How does a binder grip helices on which small hydrophobic side chains lie among charged ones? Burying the first kind is favorable, while burying the second can cost them their water. That is the problem posed by our target, a secreted protein, and our binder is a nanobody. All structures and binding effects here are predicted by computation, and none is measured.

Target: MIKSEGVAVSGTDEPDFSGLEGGEEQAAEDAVQEVVNWYNTQIIAERRAPVPDEERLEELKAGRQAALADQAQLVTADPQEAERIAVVYAARLRDLKES

Starting nanobody: QVQLQESGGGLVQAGGSLRLSCTTSGFPSSRYDDSWFRQAPGEEREFVGAIIWVDGSTDYADSVKGRFTISRDNAKNTFYLQMNSLKTEDTAVYYCAKTLTLNPRNPNAPGTYWGQGTQVTVSS

Predicted structure:
Amino acid sequence: MIKSEGVAVSGTDEPDFSGLEGGEEQAAEDAVQEVVNWYNTQIIAERRAPVPDEERLEELKAGRQAALADQAQLVTADPQEAERIAVVYAARLRDLKES
Amino acid sequence: QVQLQESGGGLVQAGGSLRLSCTTSGFPSSRYDDSWFRQAPGEEREFVGAIIWVDGSTDYADSVKGRFTISRDNAKNTFYLQMNSLKTEDTAVYYCAKTLTLNPRNPNAPGTYWGQGTQVTVSS
Repeated sequence: MIKSEGVAVSGTDEPDFSGLEGGEEQAAEDAVQEVVNWYNTQIIAERRAPVPDEERLEELKAGRQAALADQAQLVTADPQEAERIAVVYAARLRDLKES
Repeated sequence: QVQLQESGGGLVQAGGSLRLSCTTSGFPSSRYDDSWFRQAPGEEREFVGAIIWVDGSTDYADSVKGRFTISRDNAKNTFYLQMNSLKTEDTAVYYCAKTLTLNPRNPNAPGTYWGQGTQVTVSS
């Protein structure tokens, strides 16, 4: 994922907050997407299992839905919120892959 | 599989204190935000406060700031709501919750697990 840092110079005389926060938002988006991808992979595998575990499938769907909800919140997140999401989701991905 | 169980509710006089506990089990990780909500009869479930997993910061509804404190003991799989200076308007069923989303104020957030509730009644 491409991280963007720096102070953008704008022709409108107002501070450009998007240029300073672009890297955090993109990092958060990527981190959440990796967790969503992990859930999608697990759900497909569980549905194709000889005897699918319905309780596990429901837990996987709930986790994916939570990640998608956080992804949707990034559209309006300020930089602090975006950074928090990126940190949490990187840790979640690591935890999910190790479990 | 996952379970949350509130305890510590009861009847208390205004100005008094109570501590609620939420004991949890069966969660696959400790990476959930821990929160408390409450619901009075005929009202919607209302956010009380949360402790955020990633940095341990706390967030409280304005109506309880300065009076209520959330804490947790991960070794016991338990988190707490310390309620001081209780008022009659604090009367409600209190619910503990764990949520995966990073929006603990929303009672309808997907990935939220709920306890059964414990009654707190504050008499004048």

Numbering runs sequentially along each chain, without an antibody scheme. Every mutation is in the binder, and each variant is compared with its parent, the best design so far.

In CDR3, Thr99 has no steady target contact, and Thr101 rests on target Ala66. Does the T99I, T101P variant bind worse than the parent?

Prediction: Yes, far worse, with no reliable pose. Proline may distort the loop, but either mutation could be responsible.

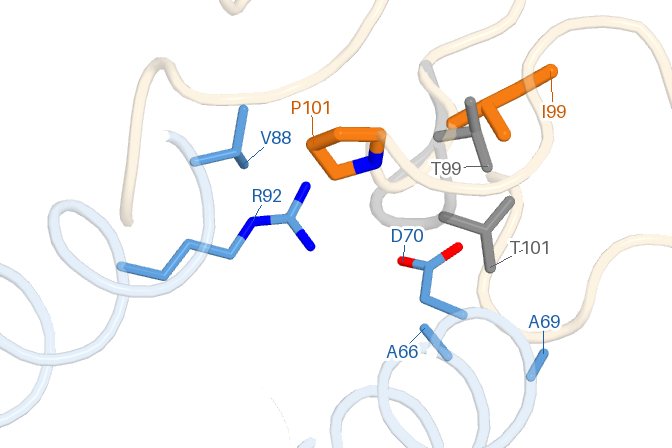
T99I and T101P overlaid on the parent's pose near target Ala66, with old side chains gray, new ones orange and target residues blue. The close-ups each come from a single predicted structure, whose polar contacts are dashed; the text goes by what most predictions agree on, which may be fewer bonds.

Leu100 also touches target Ala66, and makes a backbone hydrogen bond to target Arg92. How would you rate L100S together with T101L?

Prediction: Very harmful, most likely. The binder finds no convincing placement, so contacts cannot tell us why.

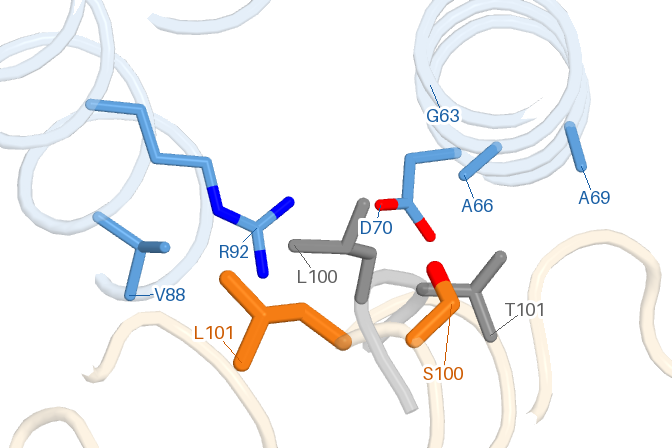
L100S and T101L overlaid on the parent's pose near target Ala66 and Arg92.

Asp33, in CDR1, has no lasting target partner. Would D33R, combined with L100F beside target Ala66, raise or lower binding?

Prediction: Lower it, most likely. The pose is uncertain, and we cannot separate the charge reversal from the added bulk.

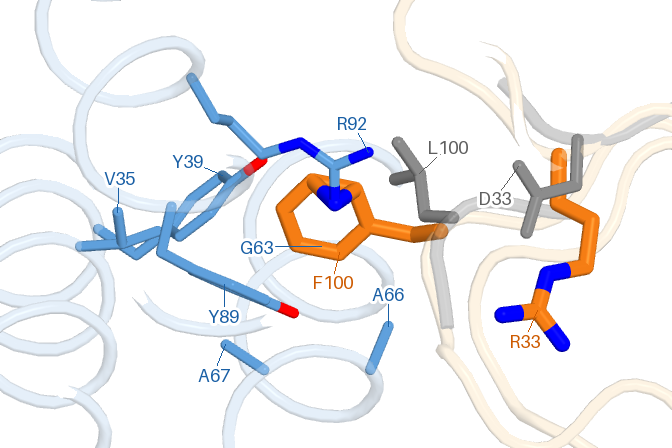
D33R and L100F with target Tyr39, Ala66 and Arg92.

Arg31, in CDR1, lies against target Ala91 and Asp95, forming a salt bridge with the latter. Does R31K, with T101F at the contact with target Ala66, strengthen or weaken the complex?

Prediction: It weakens it, leaving no dependable pose. Lysine keeps the charge, so the new ring is a suspect, but this pair cannot settle that.

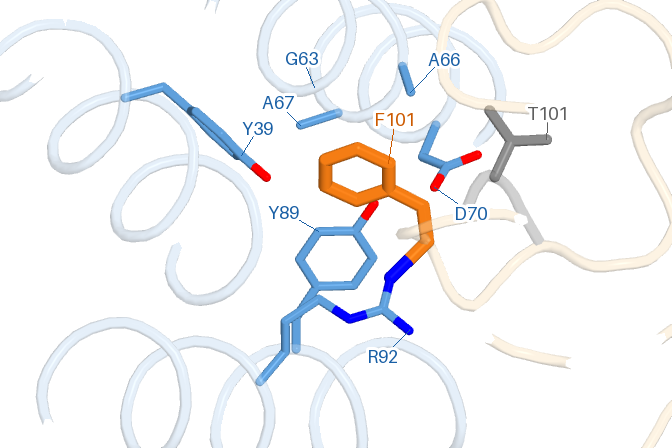
T101F with target Ala66, Asp70 and Tyr89.

In CDR2, Ile52 grazes target Arg84, while Val54 contacts target Arg84 and Val88. Does the I52F, V54L variant bind more tightly or more loosely?

Prediction: More tightly, and it becomes the parent. Phe52 settles against Arg84, and Leu54 adds target Val87 to the old contacts. Larger hydrophobic groups plausibly cover more of the valines and arginine's carbon chain, though neither mutation can claim sole credit.

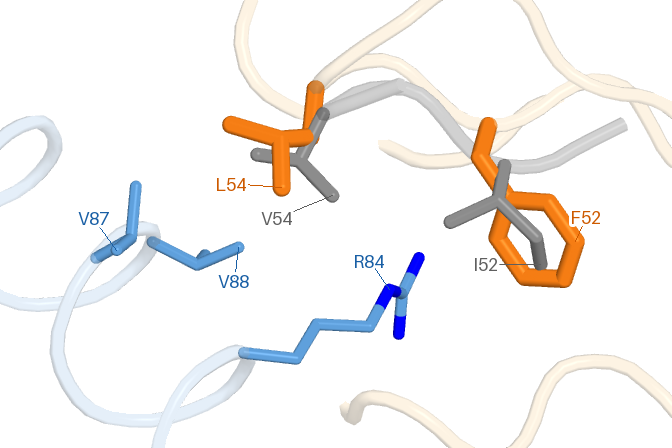
I52F and V54L with target Arg84, Val87 and Val88.

Leu102, in CDR3, nestles among target Asp70, Ile85, Val88 and Tyr89, with a backbone hydrogen bond to Asp70. Is binding worse with L102F plus L100I, next to target Ala66?

Prediction: Yes, much worse. No clear pose emerges, so crowding by the ring or by isoleucine's branch remains a guess.

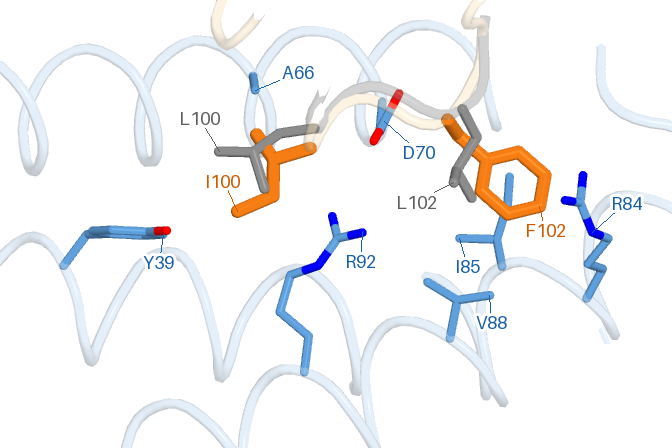
L100I and L102F with target Ala66, Asp70, Ile85 and Val88.

How would you rate L102E alone, which puts a carboxylate among those same neighbors of Leu102?

Prediction: Very harmful, with no trustworthy pose. Glutamate probably pays to shed water in hydrophobic surroundings, and target Asp70 may repel it.

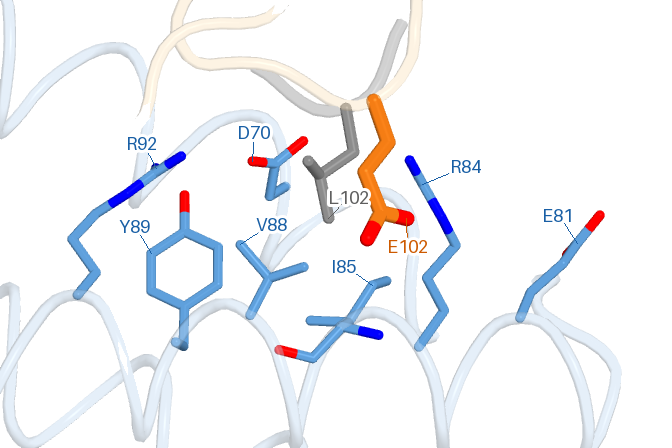
L102E overlaid on the parent's pose among target Asp70, Ile85, Val88 and Tyr89.

Thr101 still sits on target Ala66. Would T101F by itself raise or lower binding?

Prediction: Lower it sharply, leaving the pose unresolved. This time the mutation is isolated. Proline and leucine here also appear in losing variants, consistent with a site suited to a small residue like threonine.

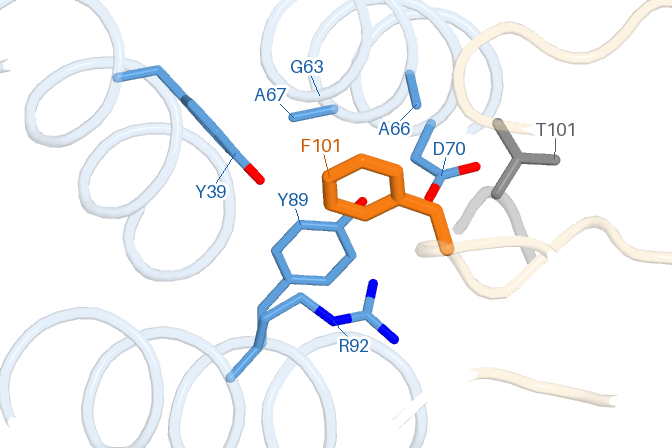
T101F with target Ala66, Ala67 and Asp70.

Does L102G, which removes the side chain touching target Asp70, Ile85, Val88 and Tyr89, strengthen or weaken the complex?

Prediction: It weakens it. Gly102 makes backbone hydrogen bonds to target Asp70 and Arg84, but leucine's packing is gone, and binder Leu100 leaves target Ala66. An extra hydrogen bond apparently cannot repay that loss.

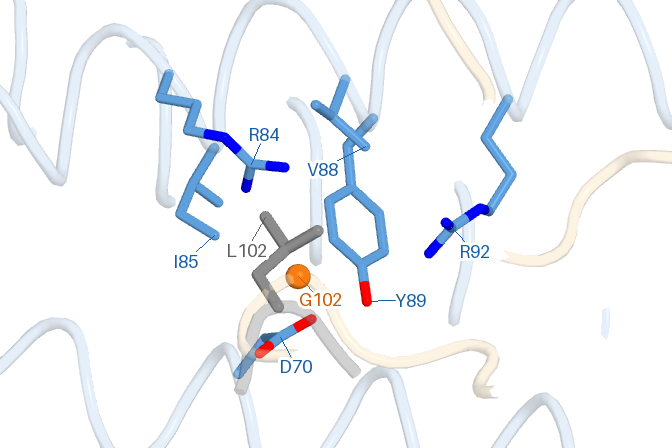
L102G with target Asp70, Arg84, Ile85 and Tyr89.

Phe52 leans on target Arg84. With the hydroxyl added by F52Y, is binding tighter or looser?

Prediction: Looser. Tyr52 only brushes Arg84, binder Arg31 loses a backbone hydrogen bond to target Arg92, and binder Leu100 parts from target Ala66. Perhaps the hydroxyl's need for room and water displaces the ring.

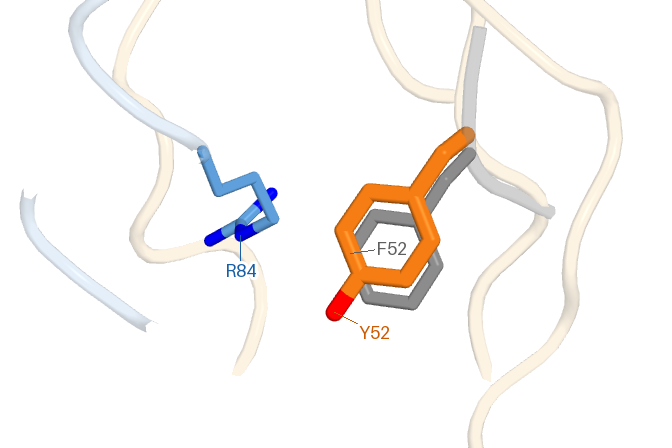
F52Y with target Arg84.

Leu100 offers a side chain to target Ala66 and a backbone hydrogen bond to target Arg92. Is the L100G variant worse than the parent?

Prediction: Yes, it is worse. The hydrogen bond survives, but the Ala66 contact goes, as does binder Phe52's contact with target Arg84, although binder Arg31 gains target Leu96. Lost packing and a floppier loop are plausible causes.

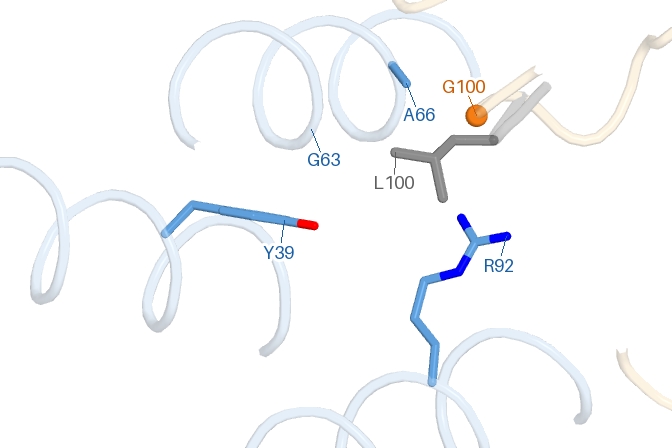
L100G with target Ala66 and Arg92.

Arg31 touches target Ala91 and Asp95, with a salt bridge to Asp95 and a backbone hydrogen bond to target Arg92. How would you rate R31I?

Prediction: Highly beneficial, most likely, and this is our new parent. Ile31 gives up both polar bonds and fits against target Arg92, Asp95 and Leu96. Binder Trp53 gains contacts with Arg92 and Asp95, and binder Pro28 with target Glu59. An exposed salt bridge is often worth little because water competes for both charges, and a compact hydrophobic group may let the loops sit closer.

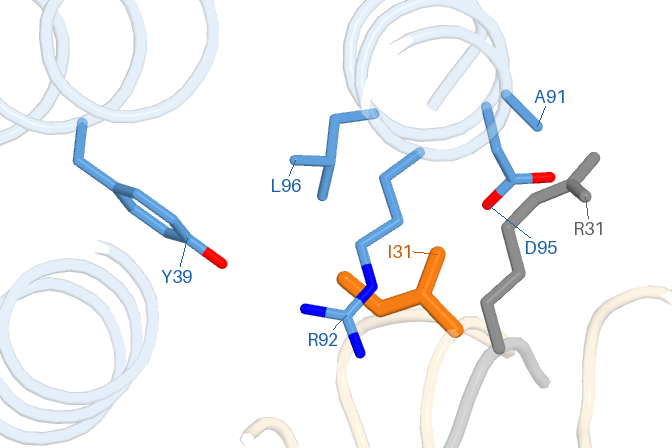
R31I with target Ala91, Arg92, Asp95 and Leu96.

Would I31L, which moves one methyl branch in the side chain facing target Arg92, Asp95 and Leu96, raise or lower binding?

Prediction: Lower it greatly. Leu31 keeps Arg92 and Asp95 and forms a backbone hydrogen bond to Arg92, but misses Leu96. Binder Trp53 loses Arg92 and Asp95, and binder Gln1 loses a backbone hydrogen bond to target Glu55, while binder Pro110 gains target Ala66. Shape, beyond hydrophobicity, seems to matter here.

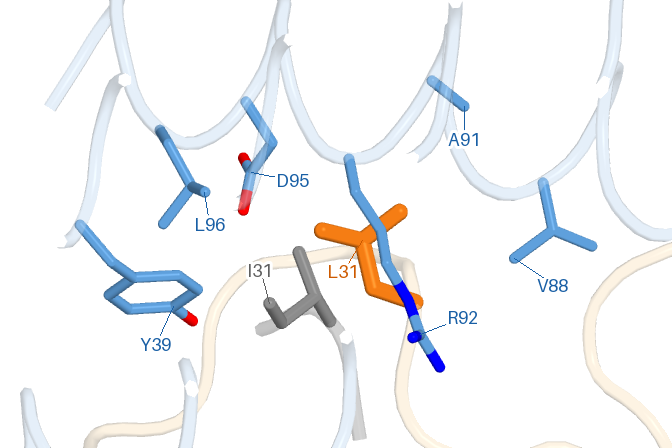
I31L with target Arg92, Asp95 and Leu96.

Trp53, in CDR2, spans target Ala91, Arg92 and Asp95. Does W53F strengthen or weaken the complex?

Prediction: It weakens it severely. Phe53 scarcely reaches Arg92, and binder Pro28 loses target Glu59. A single ring is probably too small to cover this stretch of helix.

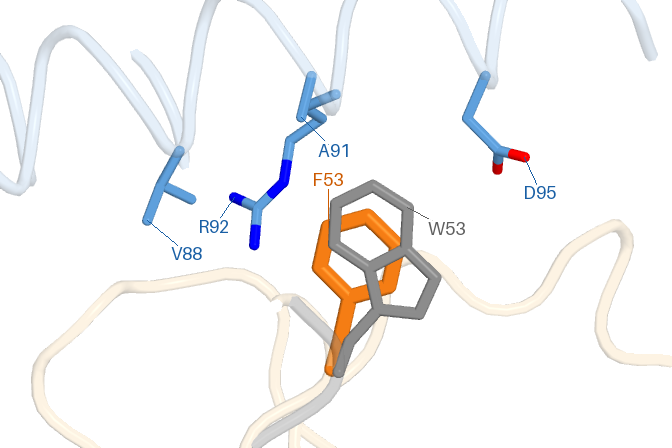
W53F with target Ala91, Arg92 and Asp95.

Pro110, in CDR3, meets target Gln65 and Ala69. Can you tell whether the P110Q variant binds more tightly or more loosely?

Prediction: Neither; it binds about as well, and the parent stays. Gln110 keeps only Ala69, while binder Ile31 gains a backbone hydrogen bond to target Arg92 and binder Thr101 reaches target Asp70. The gains may offset the loss.

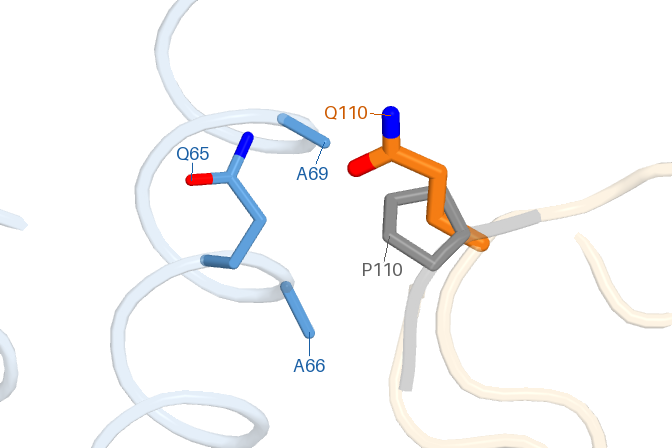
P110Q with target Gln65, Ala66 and Ala69.

Pro28, in CDR1, rests against target Glu59. Is the P28T variant worse at binding than the parent?

Prediction: No, it is better, and the mutation is kept. Thr28 hydrogen bonds to target Arg56 and Glu59, with a backbone bond to Glu59 too. Binder Ser30 and Tyr32 gain hydrogen bonds to target Asp95 and Glu59 respectively, and binder Gln1 touches target Glu55. Threonine supplies a hydroxyl and a backbone NH, both absent in proline, which likely suit this charged patch.

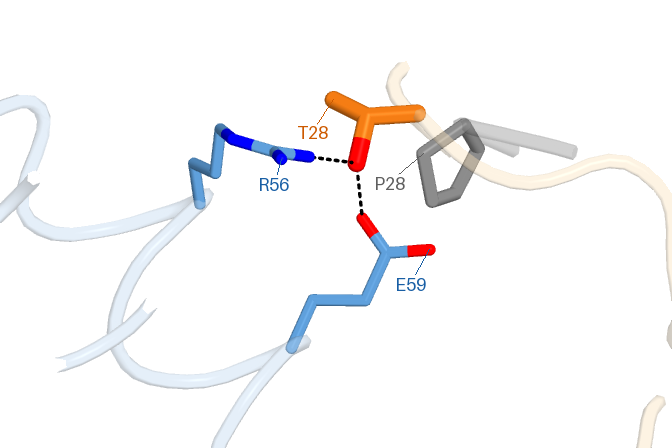
P28T with target Arg56 and Glu59.

The best design overall carries P28T, R31I, I52F and V54L. Its interface is confidently modelled, and it is predicted to bind far better than the start.

Final nanobody: QVQLQESGGGLVQAGGSLRLSCTTSGFTSSIYDDSWFRQAPGEEREFVGAIFWLDGSTDYADSVKGRFTISRDNAKNTFYLQMNSLKTEDTAVYYCAKTLTLNPRNPNAPGTYWGQGTQVTVSS

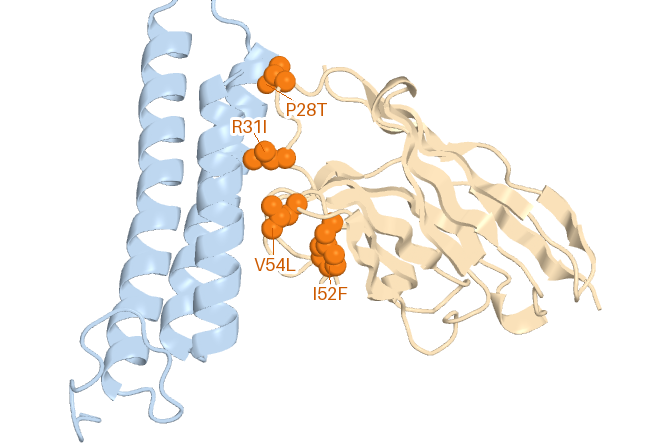
The final complex, with the target pale blue, the binder pale orange and the mutated side chains as orange spheres.

So what does this target want? In CDR1, the predictions favor a small hydrogen-bonding residue at 28, facing target Arg56 and Glu59, and isoleucine at 31, reaching target Leu96. In CDR2, they favor tryptophan's broad ring at 53, across target Ala91, Arg92 and Asp95, flanked by Phe52 and Leu54, although Phe52's packing is not evident in the final model. In CDR3, they favor keeping Leu100, a small Thr101 against target Ala66, and Leu102 among target Ile85, Val88 and Tyr89, while position 110 tolerates glutamine.

They argue against bulk at 101, negative charge at 102, and glycine at 100 or 102. They also warn against seemingly conservative swaps: leucine at 31, tyrosine at 52 and phenylalanine at 53.